# Fitting a nanobody to a helical protein surface

How can flexible loops grip a surface that mixes greasy side chains with polar and charged ones? They must cover the hydrophobic parts without crowding them or stranding polar groups away from water. Here the binder is a nanobody, and the site is a helical face of a nematode (Rhabditida) protein inferred by orthology to be gamma-soluble NSF attachment protein. All structures and binding outcomes come from calculation, and none has been measured.

Target sequence: MQEPGRVCQLTTALVLVQLARGDSVAAMKSFQNSFRCEGFEHSEEARTCNALISTFESGDNKAFQEVLQRPILRTMDNEYLRLMKKLKVEDELKSSEHVGGGAEFVNQEGEEEDEDEDLK

Starting nanobody: QVQLQESGGGLVQAGGSLRLSCAASGGTSIINSMGWFRQAPGKEREFVAASIRIGGYTYYADSVRGRFTISRDNAKNTVYLEMNSLKPEDTAVYYCAASSFLLLSERSGSFTDFWGQGTQVTVSS

Co-folded model of the target and the binder:
């Protein structure tokens, strides 16, 4: 069993990387898996990861950016601080409507055209 | 305050099916996970199934996997538990649970913020 502090740091880093790839499902699974470690469930990192994943998935970049400003994330290594500066939630309100079947536009049409999300 | 109300319990023969419902009301925007636990007389409460708001992700206790299906109506803040191929060992009080976390903890109370009053499911042999 890894110590809670190390699990908290590894989980946070992993979640950020997975969200940077746009894979919120993977981020959620990594987050959930960390609960096998005693003490993670009570950590501020767990609450922060929960907020990161949920705001990312809701598409609320303003709320997401507010979570990224939490002090606990400010203590991470420089590589993750640089990643966080580039990290944003895509704002579907600015994208042109893609002709998507059923559930989602990015499936076979796959064309994501909105590159100006960084202005939130 | 969030309130949870279960329904759909009852008596059913082994091999039968039941559908449980749980409607959440009051301040429900903070809910990220909903699901079910159960408690048989003289036993500890155990996890059954969870539905996570993100992506419709679901997961189950091993004892019910393949027989039970959890689903969620986000517009109504309601989860359903479709129970098929019921066995006498499924007899229990079923409790609806909800949490602000993207996880329902197997340990009761750790991440379960809200509990329903429970509904009895009895499976006769």
């Amino acid at each position: 069993m890894q110590e809670p502090g190390r699990v908290c740091q590894l989980t946070t880093a992993l979640v950020l990387v997975q969200l940077a790839r746009g894979d919120s499902v993977a981020a959620m699974k990594s987050f959930q898996n960390s609960f096998r470690c005693e003490g993670f469930e009570h950590s501020e990192e767990a609450r922060t990861c929960n907020a990161l994943i949920s705001t990312f998935e809701s598409g609320d970049n303003k709320a997401f950016q507010e979570v990224l400003q939490r002090p606990i994330l400010r203590t991470m290594d420089n590589e993750y601080l640089r990643l966080m500066k580039k990290l944003k939630v895509e704002d579907e309100l600015k994208s042109s409507e893609h002709v998507g079947g059923g559930a989602e536009f990015v499936n076979q049409e796959g064309e994501e055209e909105d590159e100006d999300e960084d202005l939130k | 305050q969030v309130q949870l109300q279960e329904s759909g319990g009852g008596l059913v023969q082994a091999g039968g099916s039941l559908r449980l419902s749980c409607a959440a009301s009051g301040g429900t925007s903070i809910i990220n996970s909903m699901g079910w636990f159960r408690q048989a007389p003289g036993k500890e409460r155990e996890f059954v199934a969870a539905s996570i708001r993100i992506g419709g992700y679901t997961y189950y206790a091993d004892s019910v996997r393949g027989r039970f299906t959890i689903s969620r109506d986000n517009a109504k803040n309601t989860v359903y538990l479709e129970m098929n191929s019921l066995k006498p060992e499924d007899t229990a009080v079923y409790y609806c649970a909800a949490s602000s976390f993207l996880l329902l903890s197997e340990r009761s109370g750790s991440f379960t913020d809200f509990w329903g009053q429970g509904t009895q499911v009895t499976v006769s042999s």

Numbering runs sequentially along each chain, without an antibody scheme. At the outset, the binder's CDR2 loop lies over target M28, and its CDR3 loop covers target F31, Q32, F35 and N50. Every replacement is in the binder, and each mutant is compared with the working design, the best so far.

## Mutant 1

What does I52A/R107H/S110N do to the starting design?

Result: Predicted binding is far weaker, and the mutant is set aside. Binder I52 rested on target M28, while CDR3 residues R107 and S110 only grazed target E41. Alanine may leave M28 poorly covered, but the mutant has no reliable pose from which to assign a cause.

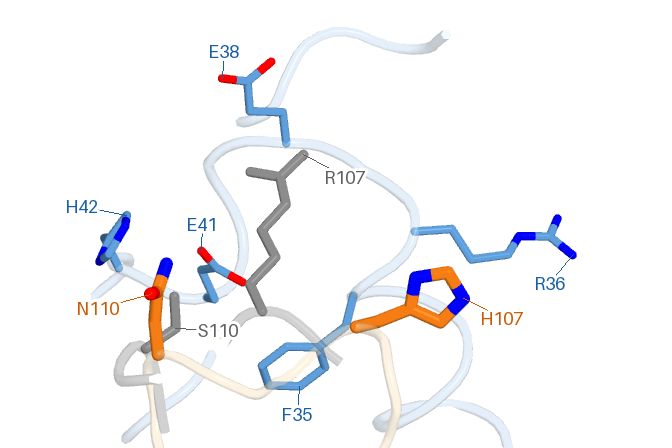
R107H and S110N on the earlier pose near target F35 and E41, with old side chains gray, new ones orange and target residues blue. Only one of the repeated predictions is pictured each time, with dashes for its possible hydrogen bonds; the description keeps to bonds found in a majority of the models.

## Mutant 2

How does F101W/S108T/F111L fare in CDR3?

Result: The modelled interaction gets stronger, making this the working design. W101 meets the same target residues as phenylalanine did, F31, F35, A46, R47 and N50, and its larger ring may cover them better. L111 keeps target F35 but leaves E41, and position 108 still makes no steady contact. The pose shifts, and binder Y59 gains a hydrogen bond to target Q32. No single replacement can take the credit.

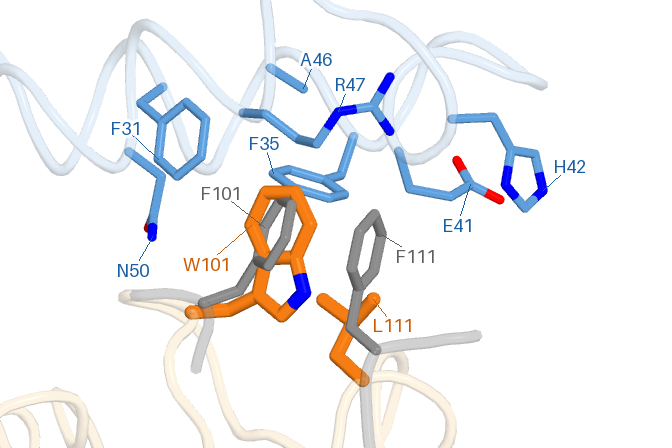
F101W and F111L beside target F31, F35, E41 and N50.

## Mutant 3

What follows from N32I/S100D, in CDR1 and CDR3?

Result: The calculation disfavors it. Binder N32 brushed target N50 and S54, whereas isoleucine brushes only S54. D100 keeps the backbone hydrogen bond to target N50, though placing a charge there may carry a cost. Elsewhere, binder I54 leaves target M28, and Y59 loses its bond to target Q32.

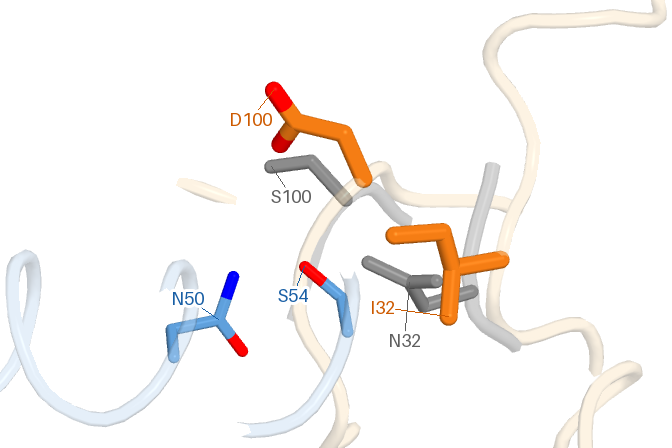
S100D and N32I near target N50 and S54.

## Mutant 4

How does I52M change matters in CDR2?

Result: The mutant scores far below the working design. Methionine lies against target M28, where isoleucine in this pose only skimmed M28 and Q32. However, binder L102 loses its backbone hydrogen bond to target Q32, suggesting that the longer side chain disturbs CDR3.

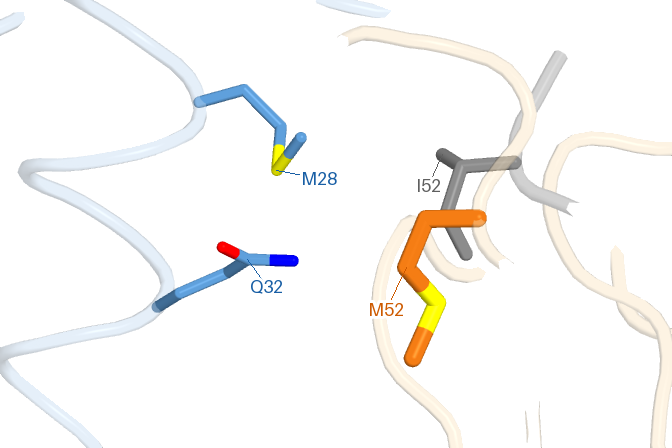
I52M next to target M28 and Q32.

## Mutant 5

What is the effect of L111I?

Result: Predicted binding is about the same, so L111 stays. The isomer trades target F35 for E41, and binder L102 loses contact with target M28. Position 111 appears to tolerate either shape.

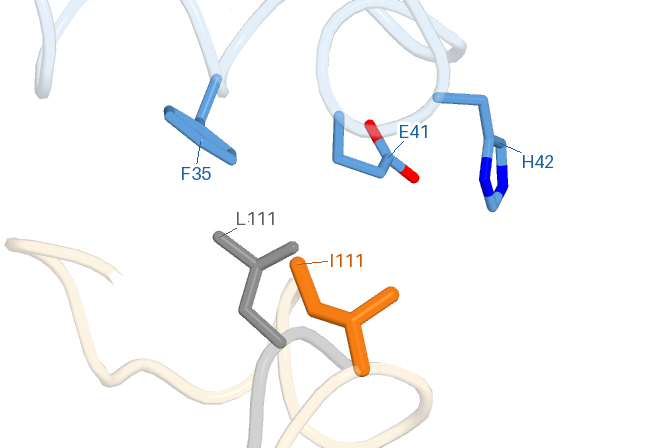
L111I near target F35, E41 and H42, with the old binder laid onto the new pose.

## Mutant 6

What happens with W101I?

Result: This replacement is predicted to destabilize the complex. The pose moves, and isoleucine retains only target F31, giving up F35, A46, R47 and N50. Hydrophobicity alone seems insufficient where a broad, flat ring can span the patch.

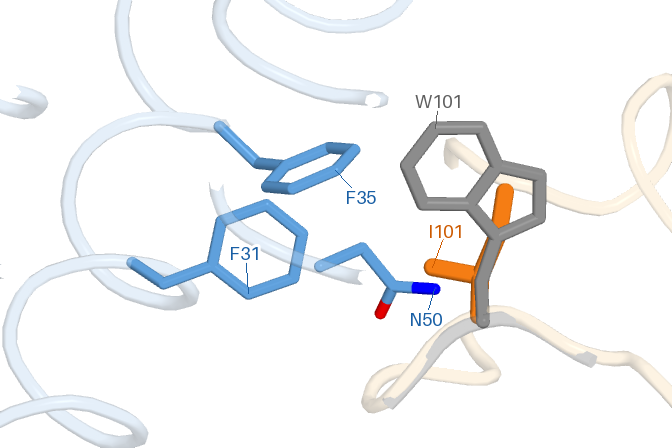
W101I by target F31, F35 and N50, with the old binder laid onto the new pose.

## Mutant 7

How does the polar replacement L103N compare?

Result: It scores level with the working design and is not kept. Leucine lay against target Q32 and F35. Asparagine still touches F35 and hydrogen-bonds to Q32, which may offset the lost hydrophobic surface. Binder Y57 also loses contact with target V25.

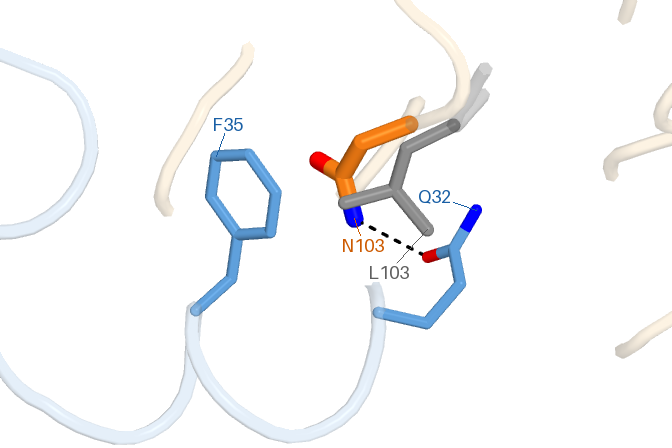
L103N beside target Q32 and F35.

## Mutant 8

What comes of W101F/L104F/L111F?

Result: The modelled interaction gets much weaker. In a shifted pose, F101 keeps target F31, A46 and N50 but misses F35 and R47. F111 adds target E41 to its F35 contact, and position 104 has no steady partner before or after. The outcome fits a preference for W101, without isolating it.

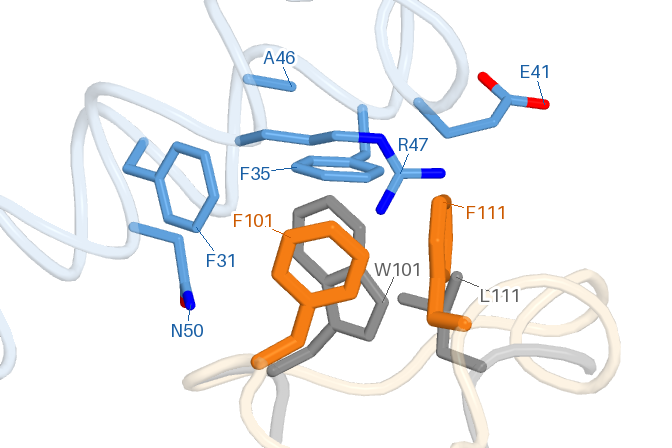
W101F and L111F near target F31, F35, E41 and R47.

## Mutant 9

Where does L103I/S105D leave the design?

Result: It is favored by the calculation and becomes the working design. I103 touches target Q32 and F35, as leucine did, and neither residue at 105 makes steady contact. As the pose shifts, binder Y57 leaves target V25, L102 leaves target M28, and Y59 loses its bond to target Q32. These contacts do not explain the gain.

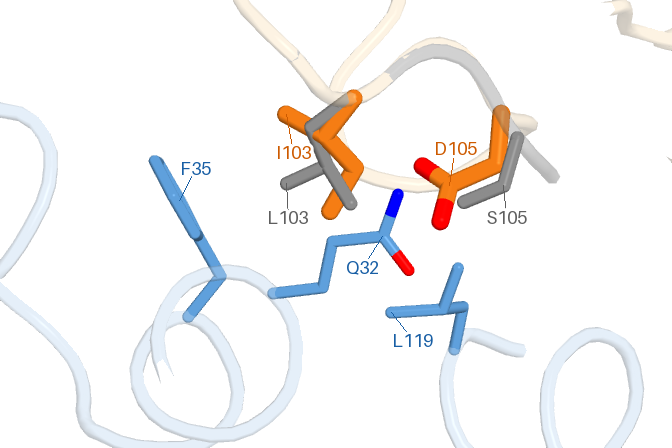
L103I and S105D with target Q32, F35 and L119, the old binder laid onto the new pose.

## Mutant 10

What does Y57R/L102F/D105S do?

Result: Predicted binding hardly changes, and the working design stands. R57 keeps tyrosine's contacts with target M28 and K29, but brings a positive charge near that lysine. F102 keeps target F31 and I53, swaps side-chain contact with N50 for M28 and S54, and preserves the backbone bonds to Q32 and N50. Position 105 still has no steady partner. In the shifted pose, binder N32 and Y59 gain hydrogen bonds to target S54 and Q32, so gains and losses may cancel.

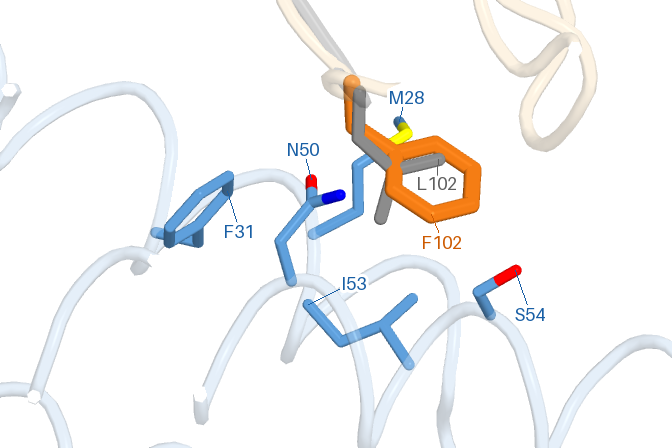
L102F among target M28, F31, N50, I53 and S54.

## Mutant 11

How does CDR2 respond to S51R/I52D/Y57D?

Result: The calculation strongly disfavors this mutant. D52 abandons target M28, D57 exchanges M28 and K29 for a glancing contact with target Q32, and position 51 remains without steady contact. Carboxylates are probably poor cover for methionine. The pose shifts, costing binder L102 its backbone bond to target Q32 and L111 its contact with target F35.

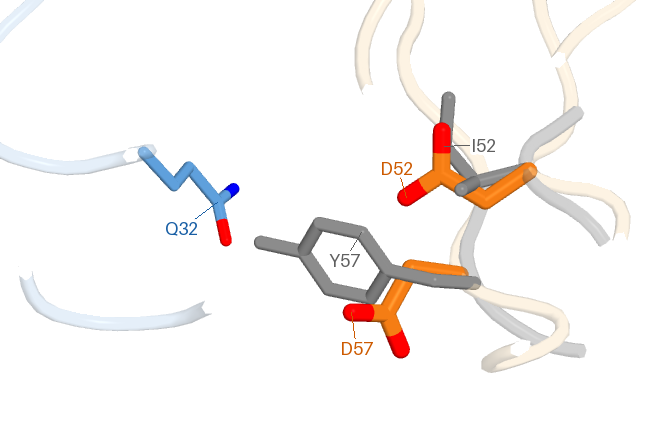
Y57D and I52D near target Q32, with the old binder laid onto the new pose.

## Mutant 12

What difference does Y57W make?

Result: The two designs score about equally, so Y57 stays. Tryptophan adds target V25 to M28 and K29. As the pose adjusts, binder Y59 regains target Q32 and L102 regains target M28. Extra contacts evidently need not strengthen predicted binding.

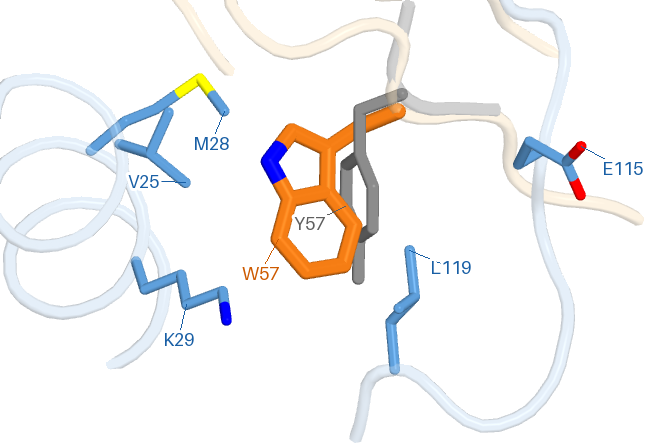
Y57W near target V25, M28 and K29, with the old binder laid onto the new pose.

## Mutant 13

What does I54V do in CDR2?

Result: It is predicted to stabilize the complex and joins the working design. Valine keeps target S24, V25, M28 and E57 but gives up I53. The pose shifts, so removing one carbon may let the loop settle more comfortably.

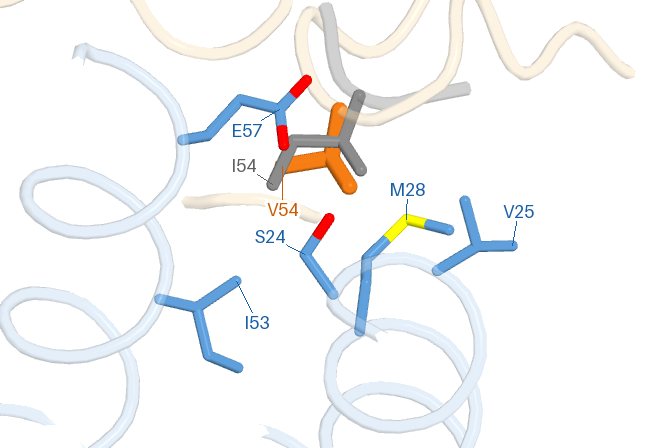
I54V among target S24, V25, M28, I53 and E57.

## Mutant 14

How do the isomer replacements I52L/I103L perform?

Result: Predicted binding is weaker. L52 still meets target M28, and L103 still meets Q32 and F35. Yet the pose changes, with binder V54 moving off target S24 and V25 onto S58, and binder N32 and R53 forming new hydrogen bonds to target S54. Isoleucine's branching near the backbone may matter at either position or both.

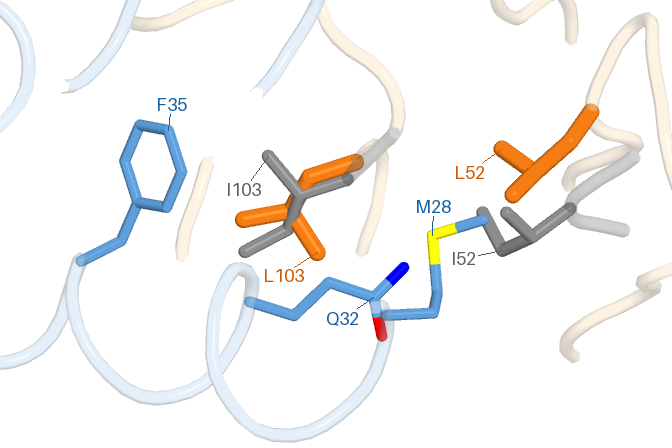
I103L and I52L beside target M28, Q32 and F35.

## Mutant 15

What is the outcome of I103F?

Result: The mutant scores far below the working design. The ring adds target F31 to Q32 and F35, but binder V54 loses target V25 and M28, and binder R53 loses its bond to the backbone of target S54. Bulk here may pry CDR2 away.

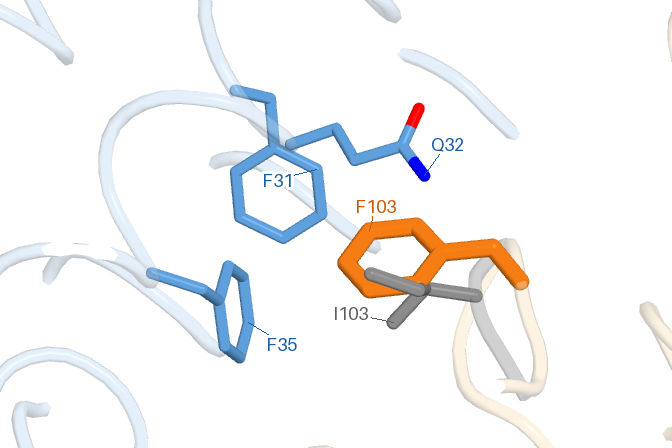
I103F near target F31, Q32 and F35, with the old binder laid onto the new pose.

## Mutant 16

What happens with R53P in CDR2?

Result: The modelled interaction is essentially unchanged, and R53 stays. Arginine bonded to the backbone of target S54 and lay against target E57, which proline merely grazes. New contacts may compensate: binder Y57 with target V25, Y59 with target Q32, and L102 with target S54.

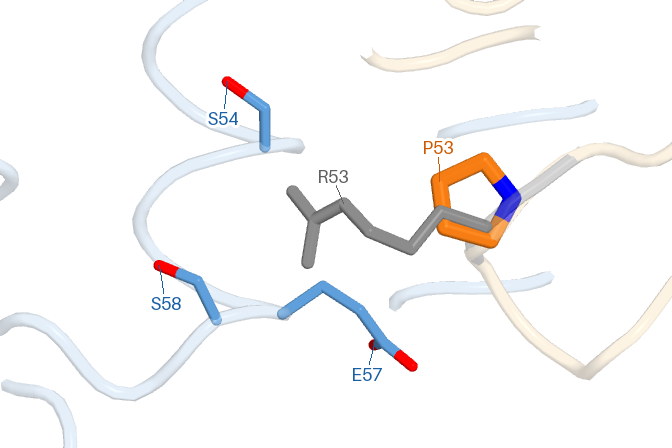
R53P near target S54, E57 and S58.

## What this target wants from a binder

The best design is mutant 13, which carries I54V/F101W/L103I/S105D/S108T/F111L and has far stronger predicted binding than the start.

Final nanobody: QVQLQESGGGLVQAGGSLRLSCAASGGTSIINSMGWFRQAPGKEREFVAASIRVGGYTYYADSVRGRFTISRDNAKNTVYLEMNSLKPEDTAVYYCAASSWLILDERTGSLTDFWGQGTQVTVSS

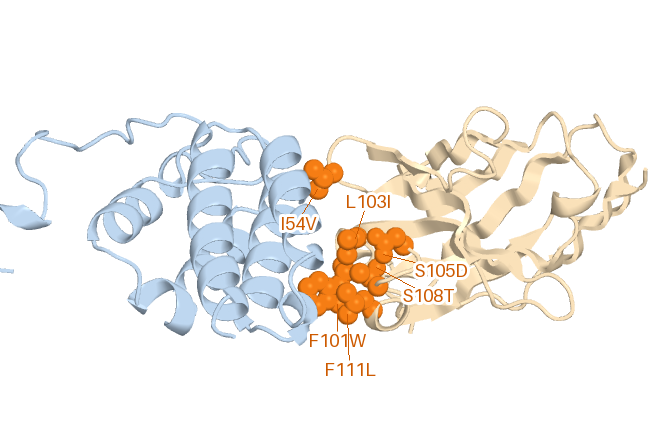
The whole final complex, with the target pale blue, the binder pale orange and side chains that differ from the start as orange spheres.

In CDR3, the predictions favor a broad aromatic at 101, with tryptophan spanning target F31, F35 and their neighbors. The backbone of binder S100 and L102 bonds to target N50, and that of L102 also to Q32. Position 103 suits a medium-sized side chain such as isoleucine, while 111 accepts leucine or isoleucine. Binder R107, T108 and L111 all end up against target F35.

In CDR2, the predictions favor hydrophobic cover for target M28: isoleucine at 52, compact valine at 54, and tyrosine or tryptophan at 57. Position 53 is more forgiving.

They disfavor isoleucine at 101, phenylalanine at 103 and methionine at 52. Every mutant that replaced I52 scored lower, including the one with aspartates at 52 and 57, although only methionine was tried alone. Above all, the calculations discourage gaining a contact in one loop at the expense of the other loop's hold.